The surface this binder covers is a patch of strands and loops on a metal-dependent protein hydrolase from a flowering plant, with aromatic side chains in the middle and charged ones around the rim. The binder is a 77-residue minibinder that meets it mainly with its second and third helices. Nothing here is measured in a lab: the structures and all effects on binding are computed predictions.

Target sequence: LWQWKLHLFELEQELKTDPLTKYVLYEDERSKGWRVQAVSVAPDRFESRKALPEKWRGMRDDELSKETGIPGCVFIHMSGFIGGNKTYEGALEMARAALKC

Starting binder sequence: ESALLKLLKRIMKEFYDILKENGDEDSGAADEVKDFLDFIEEKVEANPTDDTLRQGLKFFADYFGDYADELIKALNQ

The predicted pose of the binder on its target:
């Protein structure tokens, strides 16, 4: 999983993309739910380029879905580095909502 | 170096096991911890230095509150 992130950073250097990618979506193999993960500033740094919104961090399940207005939310990590939704569409909505904050 | 990494991996595994044993009635809790552990491992694999491990411990501390604070005190310089 982390190998594609190294390729992402290398590709960005070559392409000089602007704006840089903020979030990636992927299916979690265990739960079959979907993750929205904030891309780090560098391969070996923990700081996110754009962490998930502070107002939603640490929230879960129905409370989170109510606050975001997005069905199927599972969690947003306290640090904002990753969040989860039961569906791809929900995770995409979470990423889109996070971009607007 | 490698001693700190072994300690971190053991602590993370024990914490994960405790969460599993207490029942994950919150459907995402165990998965959230696993995602967090994978994130730390990813960063350490990218640059296996004490600096990366210390960043991982700080990131862990931000997630696990009082437990992490006591761990950091025990490991801190």
């Amino acid at each position: 999983l982390w190998q594609w992130k190294l390729h992402l950073f290398e590709l960005e250097q070559e392409l000089k993309t602007d704006p840089l990618t903020k979030y990636v979506l992927y299916e979690d193999e265990r739960s079959k739910g979907w993750r929205v993960q904030a891309v780090s500033v560098a391969p070996d740094r923990f700081e996110s380029r754009k962490a998930l919104p502070e107002k939603w961090r640490g929230m879960r399940d129905d409370e989170l879905s109510k606050e975001t207005g997005i069905p199927g939310c599972v969690f947003i990590h306290m640090s904002g580095f990753i969040g989860g939704n039961k569906t791809y569409e929900g995770a995409l909505e979470m990423a889109r909502a996070a971009l607007k904050c | 170096e490698s001693a700190l990494l072994k300690l971190l991996k053991r602590i993370m595994k024990e914490f994960y096991d405790i969460l599993k044993e207490n029942g994950d009635e919150d459907s995402g809790a165990a998965d959230e911890v696993k995602d967090f552990l994978d994130f730390i491992e990813e960063k350490v694999e990218a640059n296996p230095t004490d600096d990366t491990l210390r960043q991982g411990l700080k990131f862990f501390a931000d997630y696990f509150g009082d437990y992490a604070d006591e761990l950091i005190k025990a490991l801190n310089q």

Each round mutates the running best, which at first is the starting binder.

Round 1. Do glycine 28 to serine and glutamine 55 to glutamate improve complementarity with the target?

Prediction: Yes, modelled binding improves, and both mutations carry forward. Gly28, on helix 2, only grazes the target's Arg60 and Val74. Serine rests against both and hydrogen-bonds to the target's Arg60 and Asp61. On helix 3, Glu55 keeps the glutamine's contact with the target's Phe46, adds a hydrogen bond to its backbone and forms a salt bridge with the neighbouring Arg45. Either mutation could account for the gain.

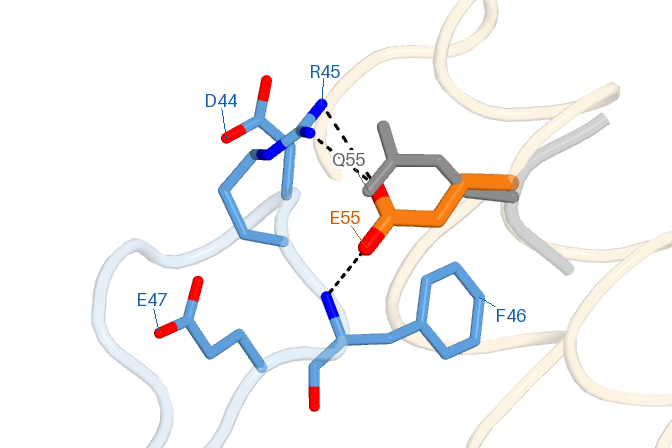
Glutamine 55 to glutamate near the target's Arg45 and Phe46, with the old side chain gray, the new one orange and target residues blue. Throughout, dashed lines are the polar contacts of just the one model drawn; the text counts only contacts that most of the models share.

Round 2. Relative to the running best, do aspartate 35 to glutamine and lysine 43 to tryptophan make a tighter or a looser binder?

Prediction: Much looser, with no reliable placement on the target. Both positions are on helix 2. Asp35 forms salt bridges with the target's Arg30 and Arg35, while Lys43 hydrogen-bonds to the target's Ser40 and the backbone of Ala42, Pro43 and Arg45. Glutamine lacks the charge, and a rigid indole probably cannot replace a flexible amine reaching into a loop.

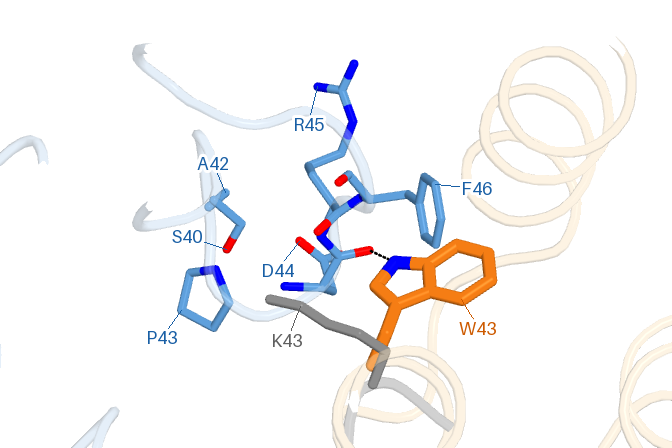
Lysine 43 to tryptophan beside the target's Ser40 and Ala42 through Phe46.

Round 3. Hypothetically, would aspartate 31 to glutamine and glutamate 32 to tryptophan make binding worse or better?

Prediction: Far worse, and the model cannot settle on a complex. These helix 2 acids pair with target arginines, Asp31 with Arg35 and Glu32 with Arg60. Both charges disappear together, and tryptophan adds bulk where Glu32 lies against the target's Phe75 and His77. This round cannot separate those effects.

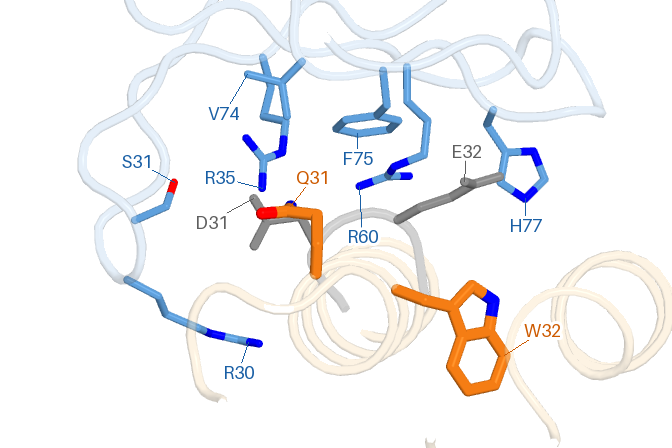
Aspartate 31 to glutamine and glutamate 32 to tryptophan near the target's Arg35, Arg60, Phe75 and His77.

Round 4. Is the variant with phenylalanine 59 to arginine and glutamate 70 to isoleucine predicted to be the better binder?

Prediction: No, it is predicted far worse, without a trustworthy bound arrangement. On helix 3, Phe59 nestles against the target's Phe46, Ser79 and Phe81, whereas Glu70 has no lasting contact. Putting a charge into that aromatic cluster is the likelier cause.

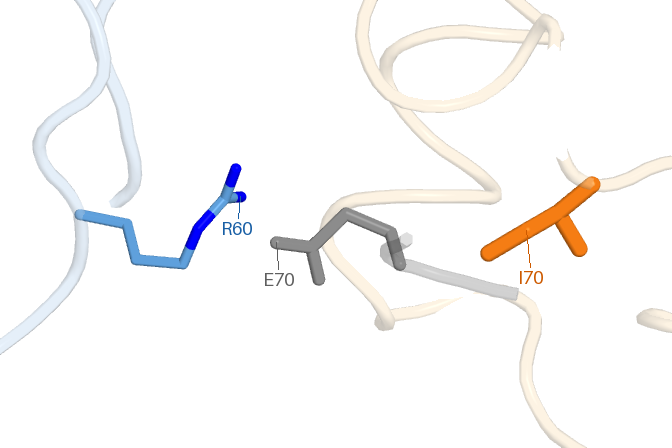
Glutamate 70 to isoleucine, overlaid on the earlier design's pose, with the target's Arg60.

Round 5. With phenylalanine 39 to proline and glutamate 55 to methionine, does the binder lose affinity?

Prediction: Yes, much of the predicted affinity is lost, and the docking becomes uncertain. Phe39 presses on the target's Phe46 and Phe81 from helix 2. Proline removes that ring and tends to break helices, while methionine cannot keep Glu55's salt bridge to the target's Arg45.

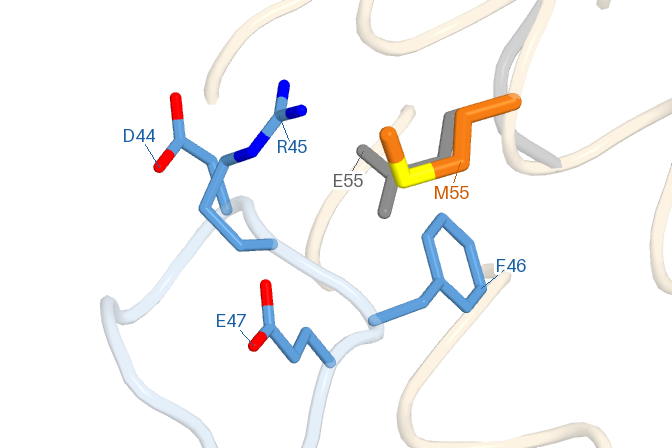
Glutamate 55 to methionine, overlaid on the earlier design's pose, near the target's Arg45 and Phe46.

Round 6. Do glutamate 32 to tyrosine and aspartate 66 to glutamate improve the fit to the target?

Prediction: No, computed binding worsens sharply, and no dependable complex emerges. Asp66, on helix 3, has no regular target partner here, and its replacement is conservative. Suspicion therefore falls on position 32, where a ring again replaces the acid paired with the target's Arg60.

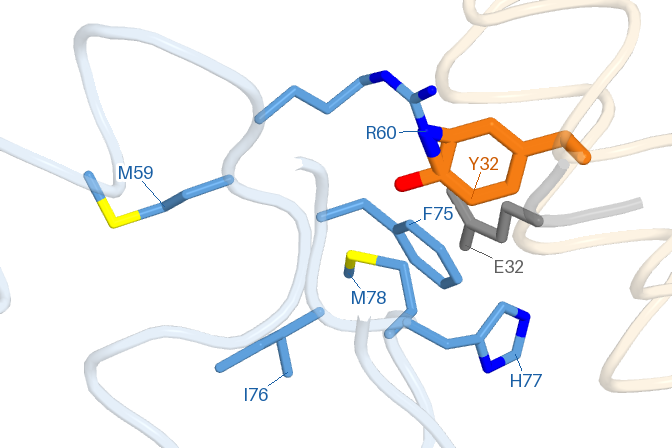
Glutamate 32 to tyrosine near the target's Arg60, Phe75 and His77.

Round 7. Do glutamate 32 to tryptophan and alanine 46 to asparagine give a tighter or a looser binder than the running best?

Prediction: Far looser, with the binder's position unresolved. Ala46, at the end of helix 2, touches the target's Pro43 and Asp44, and a polar asparagine may suit that spot poorly. But every variant with an aromatic at position 32 has fared this badly, whatever the companion mutation, which suggests that Glu32's charge or slim shape matters.

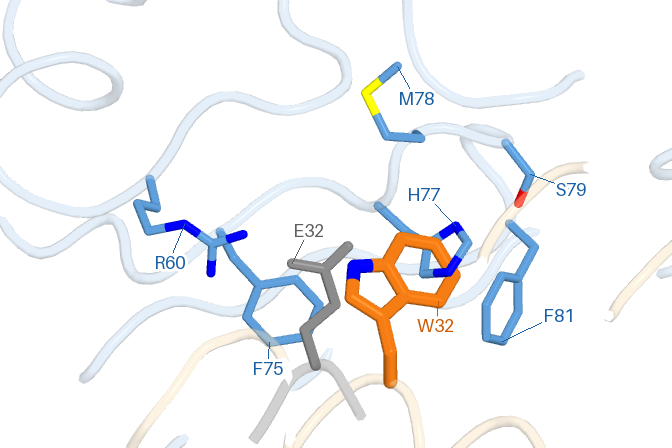
Glutamate 32 to tryptophan, overlaid on the earlier design's pose, near the target's Arg60, Phe75 and His77.

Round 8. Would lysine 34 to tyrosine and alanine 46 to valine leave binding worse or better?

Prediction: Better in the model, and both join the running best. Lys34, on helix 2, holds a positive charge near the target's Arg30. Tyrosine keeps the contact without that repulsion. Val46 still touches the target's Pro43 and Asp44 and also reaches Trp2. Lys43 gives up its contact with the target's Ala42 backbone, but relieved repulsion, extra nonpolar contact or both seem to outweigh that.

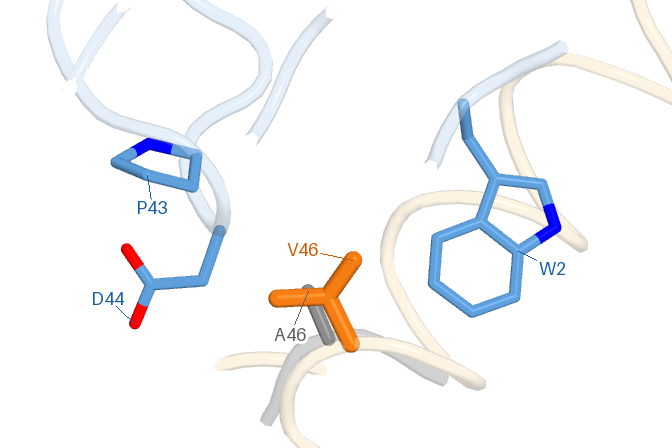
Alanine 46 to valine with the target's Trp2, Pro43 and Asp44.

Round 9. Is the phenylalanine 36 to methionine variant predicted to be the better binder?

Prediction: Yes, it is predicted better, and Met36 stays. As a lone mutation it earns the credit, yet the contacts do not say why: both side chains merely brush the target's His77 and Phe81 from helix 2. Perhaps flexible methionine settles more easily among the nearby rings.

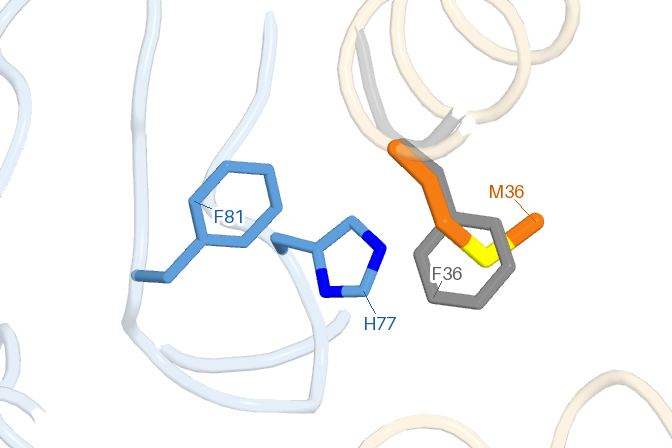
Phenylalanine 36 to methionine beside the target's His77 and Phe81.

Round 10. Do phenylalanine 60 to glutamine and aspartate 62 to tryptophan cost the binder affinity?

Prediction: Yes, expected affinity falls steeply, and the model finds no convincing way to dock it. In the running best, Phe60 on helix 3 lies against the target's Phe46, His77, Ser79 and Phe81, while Asp62 only skims the target's Met78. A polar amide in that largely aromatic setting is a plausible cause, though the tryptophan's bulk may contribute.

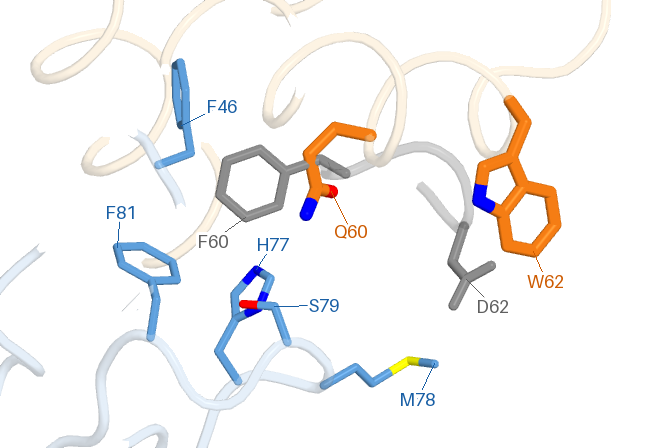
Phenylalanine 60 to glutamine and aspartate 62 to tryptophan, overlaid on the earlier design's pose, near the target's Phe46, His77, Met78 and Phe81.

Round 11. Do aspartate 35 to serine and phenylalanine 64 to serine improve complementarity?

Prediction: No, modelled binding is about the same, and neither is kept. Ser35 still touches the target's Ile82. It loses the salt bridges to the target's Arg30 and Arg35, but also escapes repulsion from the target's Asp28, so the effects may partly cancel. Position 64, on helix 3, makes no consistent target contact with either side chain.

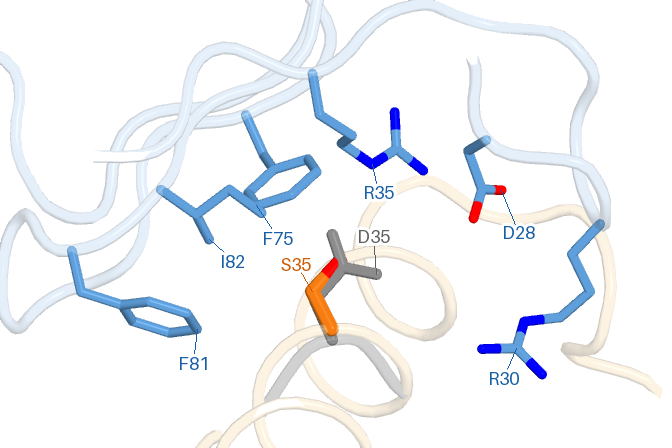
Aspartate 35 to serine among the target's Asp28, Arg30, Arg35 and Ile82.

Round 12. Is the phenylalanine 60 to tyrosine variant tighter or looser than the running best?

Prediction: Looser, by the model's estimate. Tyrosine meets the same target residues, Phe46, His77, Ser79 and Phe81, so the contacts do not explain the drop. Its hydroxyl gains no hydrogen bond to the target. Together with the glutamine variant, this hints that the position dislikes polar groups.

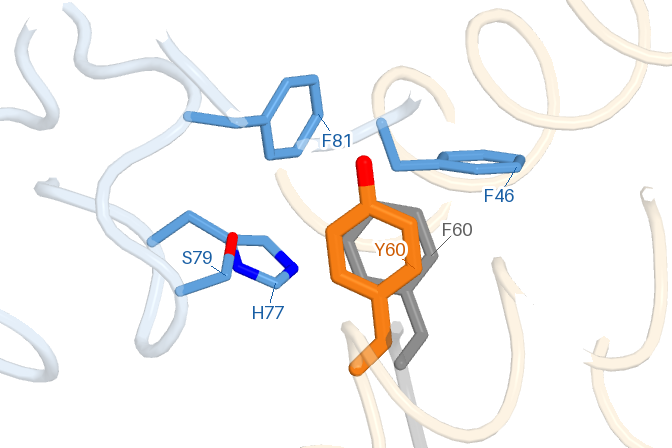
Phenylalanine 60 to tyrosine with the target's Phe46, His77, Ser79 and Phe81.

Round 13. Would serine 28 to aspartate and aspartate 35 to asparagine make binding worse or better?

Prediction: Worse, as computed. The binder's new Asp28 gains a salt bridge to the target's Arg60, but it loses serine's hydrogen bonds and sits near the target's like-charged Asp61. Asn35 keeps the contact with the target's Ile82 and forfeits the arginine salt bridges. A new ion pair may not pay off when an acid sits next door.

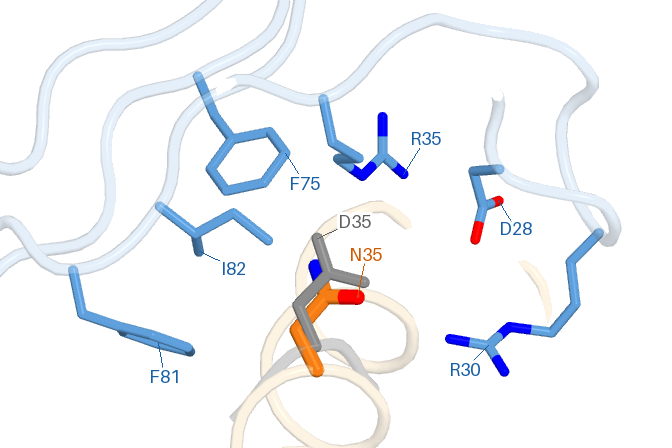
Aspartate 35 to asparagine among the target's Asp28, Arg30, Arg35 and Ile82.

Round 14. Are aspartate 35 to arginine and asparagine 47 to histidine predicted to make a better binder?

Prediction: No, the pair is predicted worse. Arginine touches the target's Ile82, but brings positive charge to a site where aspartate paired with target arginines. In the loop after helix 2, His47 touches the target's Asp44 without asparagine's hydrogen bond. The binder's Asp38 also loses its salt bridge to the target's Arg30. Any of these could contribute.

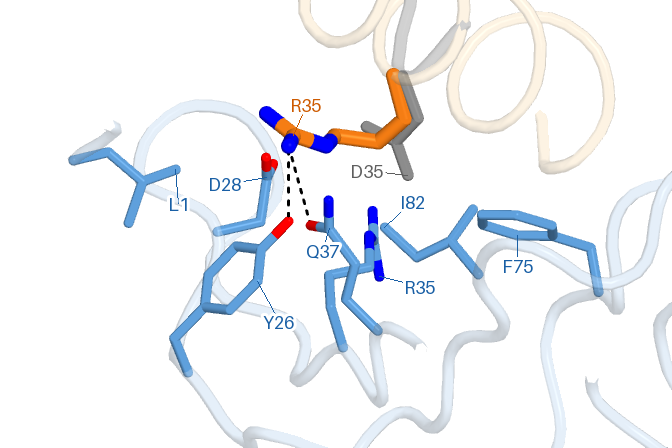
Aspartate 35 to arginine near the target's Asp28, Arg35, Gln37 and Ile82.

Round 15. With alanine 29 to leucine and aspartate 31 to glutamine, does the binder lose affinity?

Prediction: No, it gains predicted affinity, and both carry forward. Gln31 trades the salt bridge with the target's Arg35 for hydrogen bonds to that residue and the target's Ser31, while staying against Phe75. Leu29, like alanine, hardly reaches the target's Arg60. Elsewhere, Met36 and Phe59 move onto the target's His77 as Phe60 withdraws. Neither mutation is isolated, but glutamine is evidently tolerated, which further implicates the tryptophan in round 3.

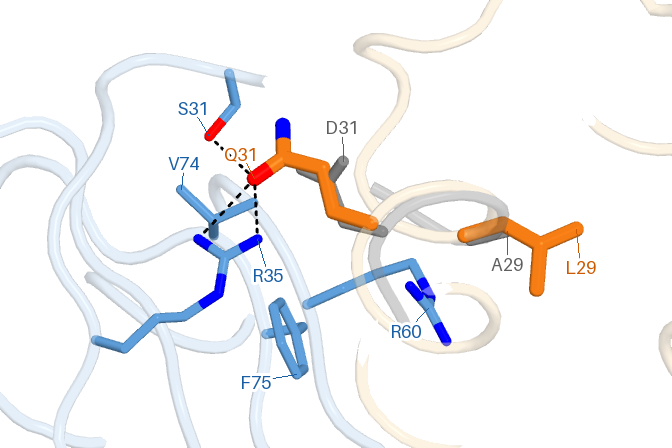
Alanine 29 to leucine and aspartate 31 to glutamine near the target's Ser31, Arg35, Arg60 and Phe75.

Round 16. Do aspartate 35 to serine and glutamate 45 to lysine improve the match to the target?

Prediction: No, modelled binding worsens. Ser35 hydrogen-bonds to the target's Arg35 in place of a salt bridge and loses contact with the target's Phe75. Position 45, on helix 2, has no persistent partner either way. Serine was tolerated in round 11, so the lysine may be responsible, or Asp35 may matter more now that position 31 is uncharged.

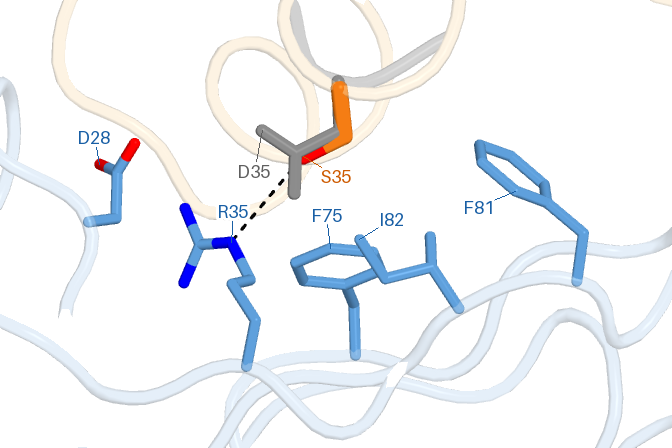
Aspartate 35 to serine near the target's Asp28, Arg35, Phe75 and Ile82.

Round 17. Against the running best, do aspartate 35 to phenylalanine and phenylalanine 39 to lysine bind more tightly or more loosely?

Prediction: Far more loosely, with no credible bound structure. A ring replaces the acid paired with the target's Arg35, and a charge replaces the ring against the target's Phe46 and Phe81. Both mutations appear to put the opposite chemistry where the surface needs it least.

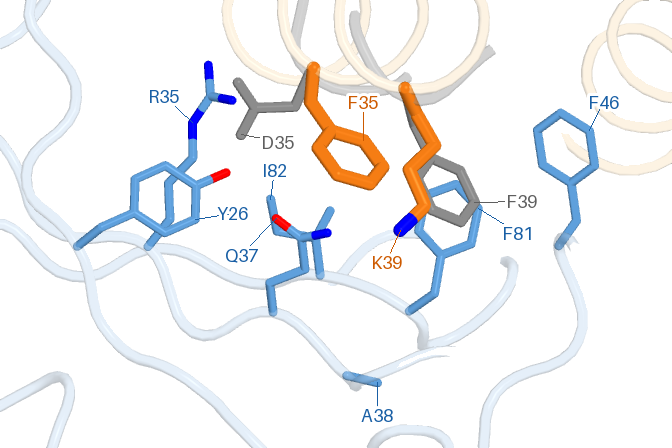
Aspartate 35 to phenylalanine and phenylalanine 39 to lysine near the target's Arg35, Phe46, Phe81 and Ile82.

The overall best is the round 15 design, carrying Ser28, Leu29, Gln31, Tyr34, Met36, Val46 and Glu55. It is predicted to bind far better than the start, with a confidently modelled interface.

Final sequence: ESALLKLLKRIMKEFYDILKENGDEDSSLAQEVYDMLDFIEEKVEVNPTDDTLREGLKFFADYFGDYADELIKALNQ

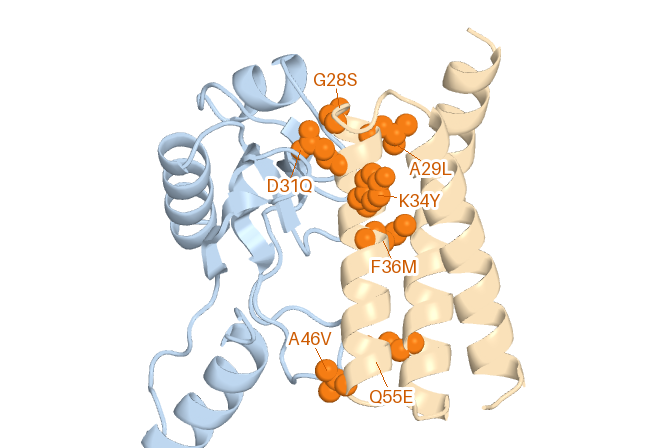
The final complex, with the target pale blue, the binder pale orange and side chains that differ from the start as orange spheres.

So what does this target want? Most mutations come in pairs, so the lessons are largely inferences. The predictions favor a nonpolar centre, with the binder's Phe39, Ile40 and Phe59 against the target's Phe46, and both of those rings also against Phe81. They prefer methionine to phenylalanine at binder position 36, and phenylalanine to tyrosine at 60.

Around that centre, they favor acids facing the target's arginines: Glu32 for Arg60, Glu55 for Arg45 and, less decisively, Asp35 for Arg35. Neutral hydrogen bonders, Ser28 and Gln31, suit the spots where the target's arginines have acidic neighbours, and uncharged Tyr34 suits the target's Arg30. Along the target's loop from Ser40 to Phe46, the binder does best with Lys43 and Asn47 supplying hydrogen bonds and a compact, nonpolar Val46.

The predictions argue against aromatics at binder positions 32 and 43, charges at 39 and 59, polar groups at 60, and proline within helix 2.